The target was a phasin from Mesorhizobium, one of the proteins that coat bacterial polymer storage granules.

Target sequence: MSKVTGKSEMIENVEFSPADPSKVAERVRAVADQSIEQSKEIFSKLSSDAETAQTAVKSTFEMARSTGNELLVRTLAALQANAEAGFTHLEALVAVKSPSEFLELQAAFLRKQIENSAEHAKAIQALMLRASEDVSKPIKDAFEKAWEIRKAA

Starting minibinder, 85 residues: LLRAPHELIYRSQDMLAIDLIGANDDFFSRGTTEFEAGALGGEKGEALRAANEEELRRREAARAEMRRRNAEENEAIIREALRSN

The two are predicted to dock like this:
């Protein structure tokens, strides 16, 4: 007779020295029936916990995917705005008529670039804070629900 | 004067966006599929993996065709700009 611990090592039995083989078979069947019934209860509870965890993982993946796409869109939009500003600036420089106008255009361009970078940094910071909150909540809720389910059983 | 460079930069940025967003979508699609396939196991798990790989092949083929067309159109823009200038 061997005792197996752990879920992945489902029960395996071998018996020895039986005085009556039909009595041994009956006892093995009775133990197997009890084990099956207990396994159904444990599996049902484990399946419910697994479904809760699955939902939380899938929700987390979707939020991460969506956050990644939003980050990409915002970053690419910032790059496009920089390219547009750069070409507009070059066109203005081609038309410049005096050294003082040249310097004024350079100062204005620098101010615009600093402003655009600050706006982009603020947008990214806000996105990361929101994403952090959105990702944490489903995982925490699923864990608390699974924890409460176990205690109630 | 500077229109052709502007257009090529915008077209390249658009193609980059398509590629990066597509790669991000495919990355998470693989992750989700591996998680679900592991939970299902057996033949159902393998069927889910196979269906996802087929979908990802379709997505990559579509992006490859867009890249090819974009490259051809960019070459046409360059040739016209050189002829005009």
């Amino acid at each position: 007779m061997s005792k197996v611990t752990g879920k992945s090592e489902m029960i395996e039995n071998v018996e020895f020295s039986p005085a009556d083989p039909s009595k041994v078979a009956e006892r093995v069947r009775a133990v197997a029936d009890q084990s099956i019934e207990q396994s159904k209860e444990i599996f049902s509870k484990l399946s419910s916990d697994a479904e809760t965890a699955q939902t939380a993982v899938k929700s987390t993946f979707e939020m991460a995917r969506s956050t990644g796409n939003e980050l990409l869109v915002r970053t690419l939009a910032a790059l496009q705005a920089n390219a547009e500003a750069g070409f507009t600036h070059l066109e203005a420089l081609v038309a410049v008529k005096s050294p003082s106008e040249f310097l004024e255009l350079q100062a204005a361009f620098l101010r615009k670039q600093i402003e655009n970078s600050a706006e982009h940094a603020k947008a990214i910071q806000a996105l990361m804070l929101r994403a952090s909150e959105d990702v944490s909540k489903p995982i925490k809720d699923a864990f608390e629900k699974a924890w409460e389910i176990r205690k109630a059983a | 004067l500077l229109r052709a460079p502007h257009e090529l930069i915008y077209r390249s940025q658009d193609m980059l966006a398509i590629d990066l967003i597509g790669a991000n979508d495919d990355f998470f699609s693989r992750g989700t599929t591996e998680f679900e396939a592991g939970a299902l196991g057996g033949e159902k798990g393998e069927a889910l993996r196979a269906a996802n790989e087929e979908e990802l092949r379709r997505r990559e083929a579509a992006r490859a065709e867009m890249r090819r067309r974009n490259a051809e159109e960019n070459e046409a823009i360059i040739r016209e700009a050189l002829r005009s200038n």

The site was a helical stretch of the target from Gln54 to Val94, mixing hydrophobic patches with polar and charged groups. The binder's first helix lay along it and held every position changed below. All structures and effects on binding came from calculation rather than experiment.

## Trial 1: position 13

Changing binder Gln13 to Ile gave a large predicted gain. Glutamine had rested against target Gln80; isoleucine kept that contact and also reached Leu79. A compact hydrophobic side chain probably suited this leucine better than a polar amide. Ile13 entered the baseline.

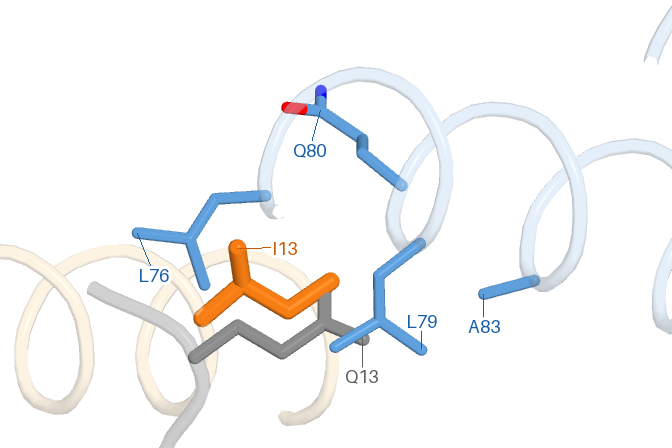
Binder Gln13 to Ile, with the old side chain gray, the new one orange, and target Leu76, Leu79, Gln80 and Ala83 blue. In every panel, a dashed line is a polar contact in that particular model; only those that persist from model to model count as bonds in the text.

## Trial 2: positions 24 and 35

Binder Asn24 to Leu with Phe35 to Ala was strongly disfavored by the calculation. No reliable complex emerged. Leucine could not reproduce asparagine's hydrogen bonds to target Asn69 and the Arg65 backbone, while alanine lacked the ring that had covered Gln54 and Val57. Either could have been responsible.

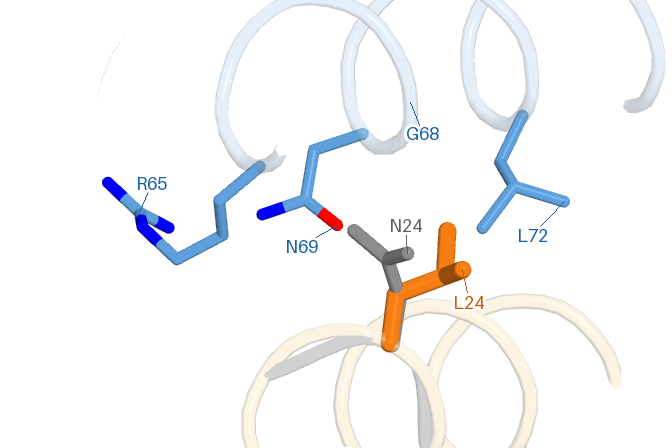
Binder Asn24 to Leu, overlaid on the baseline pose near target Arg65, Gly68 and Asn69.

## Trial 3: positions 6 and 39

Together, binder His6 to Arg and Ala39 to Val were expected to help. Arginine preserved the packing against target Phe87 and added a salt bridge to Glu91. Valine settled against target Gln54, which alanine had only grazed, and binder Phe35 gained contact with target Lys58. Neither change could be credited alone, and both were carried forward.

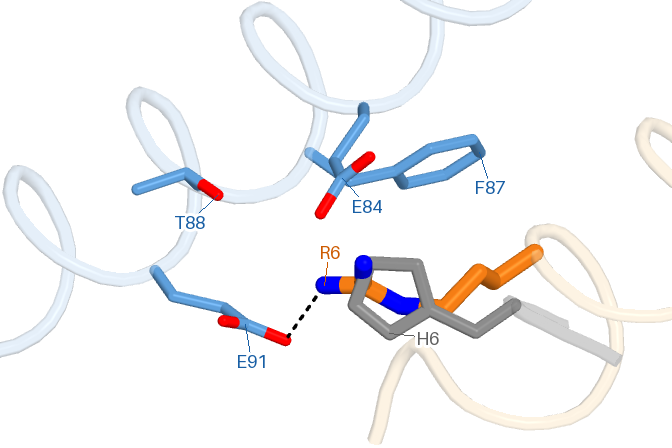
Binder His6 to Arg beside target Glu84, Phe87, Thr88 and Glu91.

## Trial 4: positions 20 and 21

Binder Leu20 to Phe and Ile21 to Asn brought a large predicted loss. Both original side chains had leaned on target Leu72, and the variant could not be placed with confidence. A bulkier ring, a polar amide or both may have spoiled this hydrophobic fit.

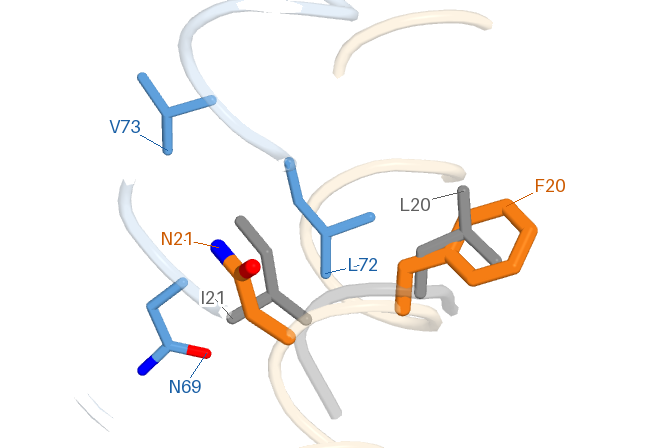
Binder Leu20 to Phe and Ile21 to Asn near target Asn69, Leu72 and Val73.

## Trial 5: positions 6 and 25

Pairing binder Arg6 to His with Asp25 to Arg was expected to hurt badly, and left the pose uncertain. Aspartate had formed a salt bridge with target Arg65 and a hydrogen bond with Asn69, so arginine there probably introduced repulsion. Histidine also removed the binder's salt-bridge partner for target Glu91.

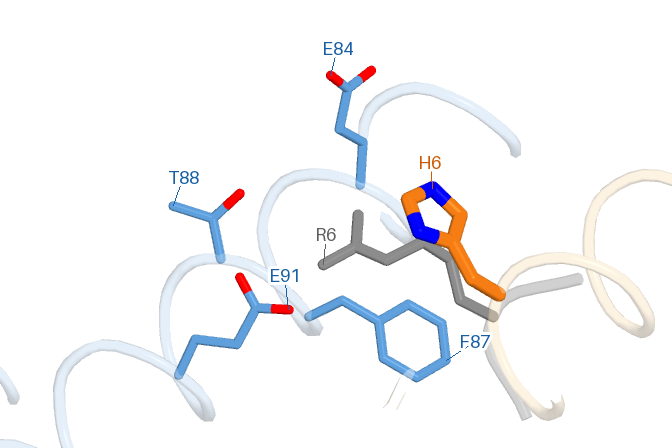
Binder Arg6 to His, overlaid on the baseline pose near target Phe87 and Glu91.

## Trial 6: position 36

Binder Glu36 to Pro produced a predicted loss. Packing and a salt bridge with target Lys58 gave way to a glancing contact with Gln54. The binder shifted: its Thr32 met target Phe61, but its Phe35 left target Lys58 and its Val39 left target Gln54. Both the missing charge and proline's disruption of helical hydrogen bonding were plausible causes.

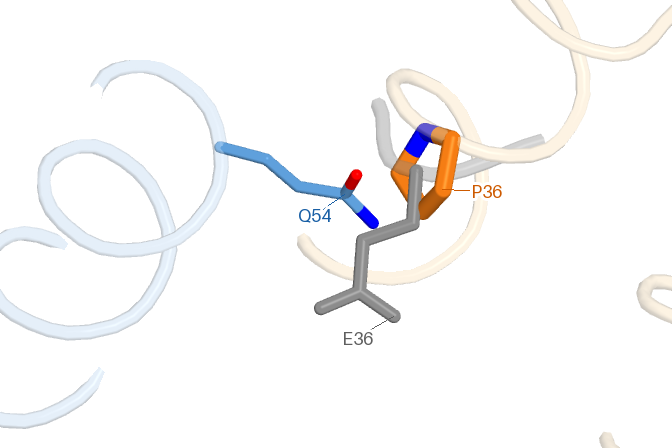
Binder Glu36 to Pro near target Gln54, with the old binder overlaid on the new pose.

## Trial 7: positions 9 and 13

Binder Ile9 to Gln with Ile13 to Pro was disfavored by the calculation. The isoleucines had covered target Phe87, Leu79 and Gln80, but neither replacement held a consistent contact. As the pose moved, binder Leu2 and Arg6 left target Phe87 and binder Ile21 left target Leu72, although binder Leu20 reached target Leu76. Reduced hydrophobic packing or a distorted helix could explain the result.

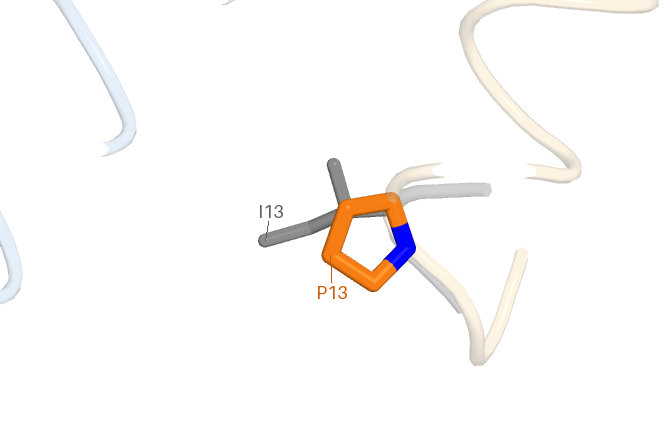
Binder Ile13 to Pro, with the old binder overlaid on the new pose and no target residue near enough to draw.

## Trial 8: positions 13 and 36

Changing both binder Ile13 and Glu36 to Arg was expected to hurt. Arg13 hydrogen-bonded to target Gln80 but gave up Leu79. Binder Arg36 lost the salt bridge to target Lys58, whose like charge may have repelled it. Binder Ile21, Phe35 and Val39 also lost packing contacts.

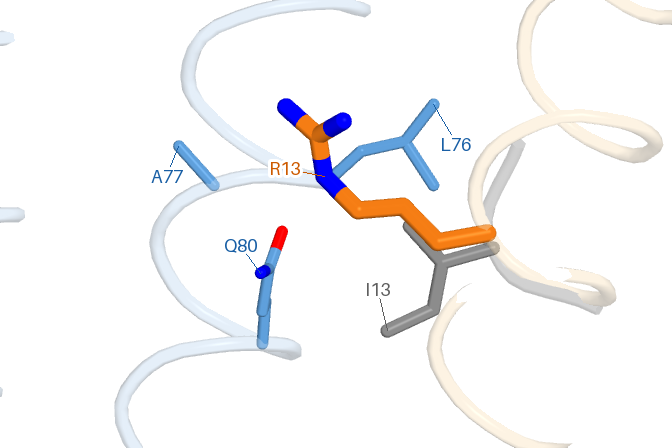
Binder Ile13 to Arg near target Leu76, Ala77 and Gln80, overlaid in the new pose.

## Trial 9: positions 25 and 36

With binder Asp25 to His and Glu36 to Leu, the predicted loss was large, and no dependable pose was found. The two acids had paired with target Arg65 and Lys58, respectively. Removing both probably left this basic stretch without complementary charge.

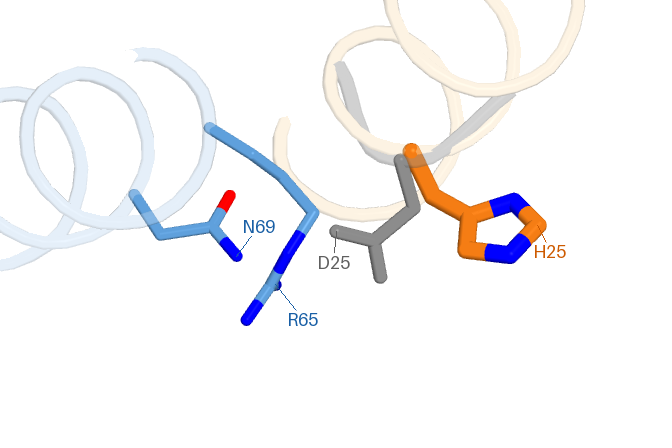
Binder Asp25 to His, overlaid on the baseline pose near target Arg65 and Asn69.

## Trial 10: positions 6 and 24

Binder Arg6 to His plus Asn24 to Ala was heavily disfavored by the calculation, leaving the binder's placement unresolved. Asparagine had fitted against target Gly68 while hydrogen-bonding to Asn69 and the Arg65 backbone, bonds a methyl group cannot make. Because earlier designs had accommodated His6, suspicion fell mainly on Ala24, though losing the bridge to target Glu91 may have contributed.

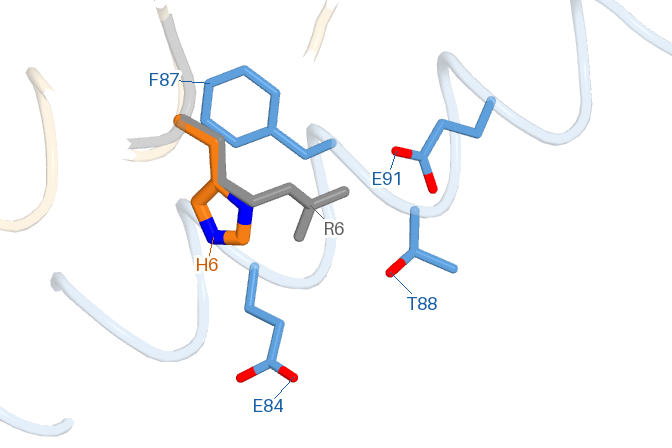
Binder Arg6 to His, overlaid on the baseline pose beside target Glu84, Phe87, Thr88 and Glu91.

## Trial 11: position 21

Binder Ile21 to His was about neutral in the calculation. Histidine maintained contact with target Leu72 and added packing and a hydrogen bond with Asn69. The cost of taking a polar ring out of water may have offset these additions. The baseline kept Ile21.

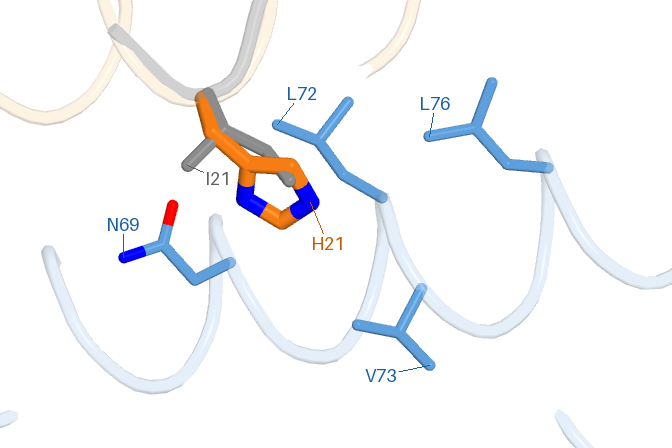
Binder Ile21 to His among target Asn69, Leu72, Val73 and Leu76.

## Trial 12: positions 28 and 31

Binder Phe28 to Arg and Gly31 to Tyr led to a large predicted loss, with no trustworthy pose. Phenylalanine had lain across target Phe61, Ala64 and Arg65, where another positive charge was probably unwelcome. Glycine had only brushed target Phe61, and tyrosine may have been too bulky for that space.

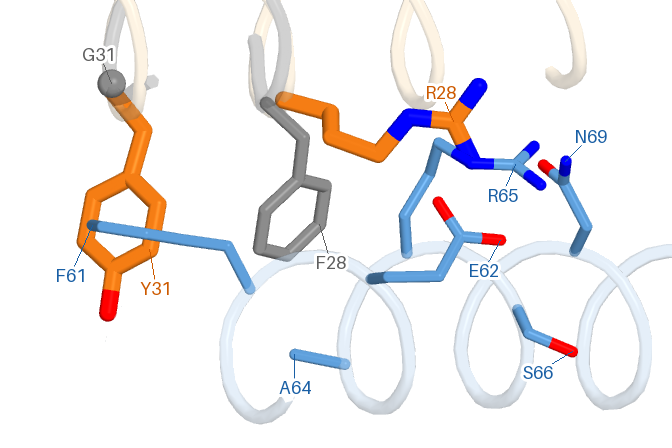
Binder Phe28 to Arg and Gly31 to Tyr, overlaid on the baseline pose near target Phe61, Ala64 and Arg65.

## Trial 13: positions 5 and 31

Combining binder Pro5 to Ile with Gly31 to Phe was expected to hurt greatly. Isoleucine retained proline's contact with target Phe87. Phenylalanine pressed against target Ser35, Ile36 and Phe61, where glycine had scarcely reached Phe61. These richer contacts did not explain the loss, although both variants with a ring at position 31 fared poorly.

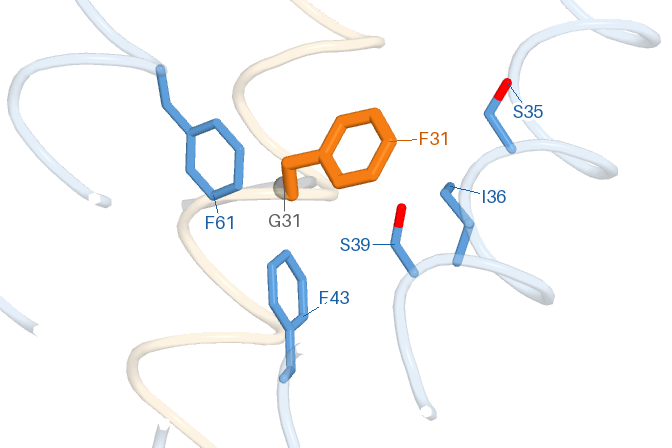
Binder Gly31 to Phe near target Ser35, Ile36 and Phe61, overlaid in the new pose.

## Trial 14: positions 6 and 25

Binder Arg6 to Pro with Asp25 to Leu gave a steep predicted loss. The complex could not be modelled reliably. Neither replacement could sustain the former salt bridges to target Glu91 and Arg65, and proline may also have disturbed the start of the helix.

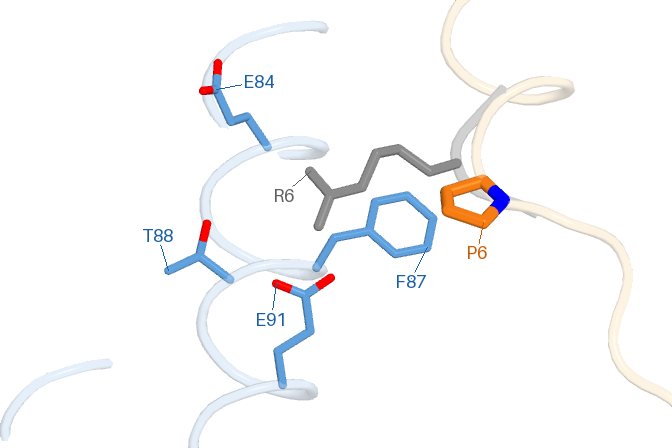
Binder Arg6 to Pro, overlaid on the baseline pose near target Phe87 and Glu91.

## Trial 15: positions 9 and 10

Binder Ile9 to Val and Tyr10 to Arg were jointly favored by the calculation. The smaller valine still reached target Phe87. Tyrosine had only skimmed target Gln80, Ala83 and Glu84, whereas Arg10 made a backbone hydrogen bond with Gln80. Binder Asp14 also gained a hydrogen bond to target Gln80, while binder Phe28 lost target Phe61. Better polar pairing may have mattered, but the changes were not separated. Both joined the baseline.

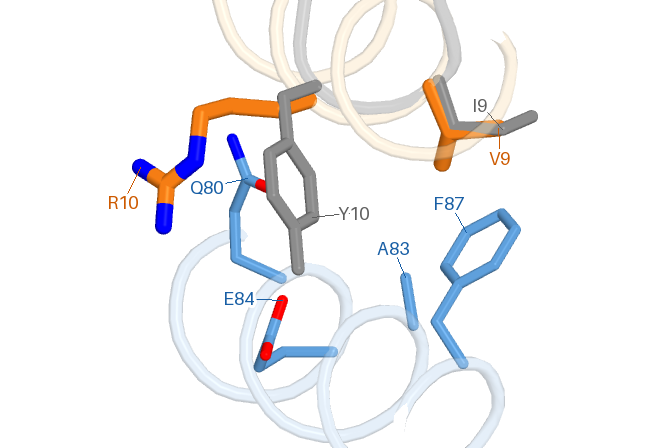
Binder Ile9 to Val and Tyr10 to Arg beside target Gln80, Ala83, Glu84 and Phe87.

## Trial 16: positions 6 and 32

For binder Arg6 to Phe with Thr32 to Tyr, a loss was predicted. In this baseline, arginine had bridged to target Glu84 and Glu91 and hydrogen-bonded to Thr88; phenylalanine offered only packing against Ala83, Glu84 and Phe87. Tyrosine expanded threonine's marginal contact to cover target Val57, Lys58 and Phe61, but binder Glu36 parted from target Lys58, and binder Val39 from target Gln54. Added packing apparently did not repay the lost charge pairs.

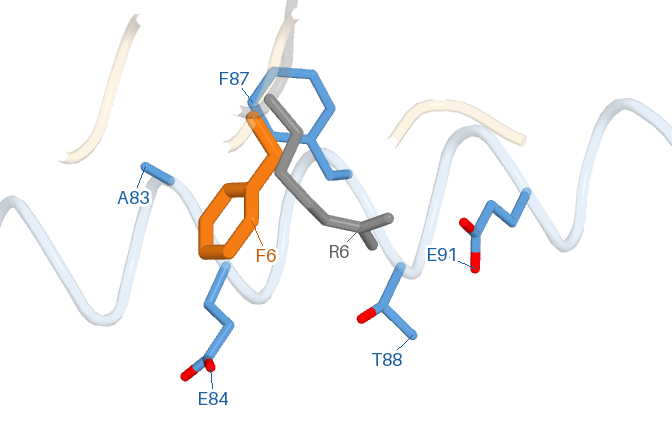
Binder Arg6 to Phe beside target Ala83, Glu84, Phe87, Thr88 and Glu91.

## Trial 17: positions 10 and 13

Binder Arg10 to Gln with Ile13 to Trp was expected to hurt. Glutamine lost the backbone hydrogen bond with target Gln80. Tryptophan kept target Leu79 and Gln80 and reached Leu76, but binder Leu16 and Ala17 lost that same leucine, suggesting that the large ring displaced its neighbors.

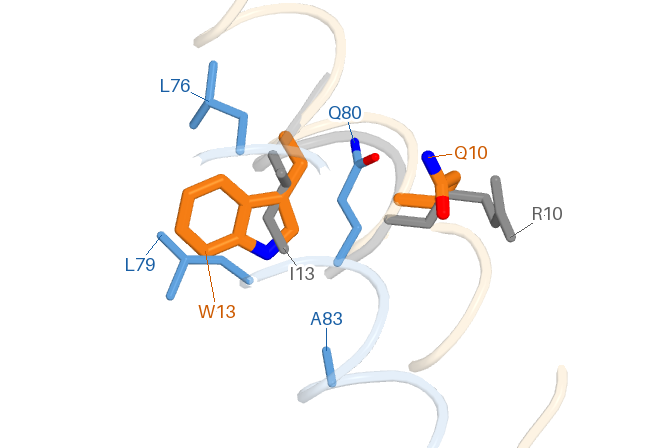
Binder Arg10 to Gln and Ile13 to Trp near target Leu76, Leu79, Gln80 and Ala83.

## What the predictions favored

The best design came from trial 15 and showed a large predicted gain over the start. It carried His6 to Arg, Ile9 to Val, Tyr10 to Arg, Gln13 to Ile and Ala39 to Val.

Final sequence: LLRAPRELVRRSIDMLAIDLIGANDDFFSRGTTEFEAGVLGGEKGEALRAANEEELRRREAARAEMRRRNAEENEAIIREALRSN

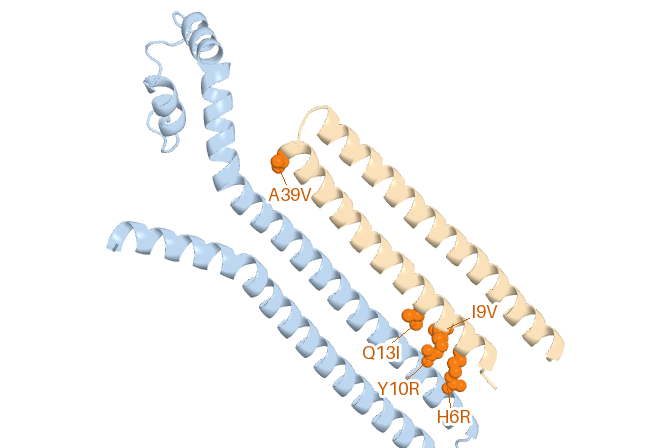
The final complex, with the target pale blue, the binder pale orange and side chains differing from the start as orange spheres.

The predictions favored a long helix matching the target's alternating chemistry. Its hydrophobic contacts placed binder Val9 on target Phe87, Ile13 on target Leu79, Leu16 on target Leu76, and Leu20 and Ile21 on target Leu72, with histidine tolerated at 21. Farther along, binder Phe28, Phe35 and Val39 covered the target between Gln54 and Arg65. Of these, only Ile13 was shown to give a predicted gain by itself.

Among polar groups, the calculations favored binder Arg6 facing target Glu84 and Glu91, binder Arg10 and Asp14 at target Gln80, an asparagine at binder position 24 linking target Arg65 and Asn69, and acids at binder positions 25 and 36 opposite target Arg65 and Lys58. Mostly on the evidence of paired changes, they disfavored removing or reversing the charges at 6, 25 and 36, making position 24 nonpolar, putting proline within the helix, and adding large rings at binder positions 13, 20, 31 or 32.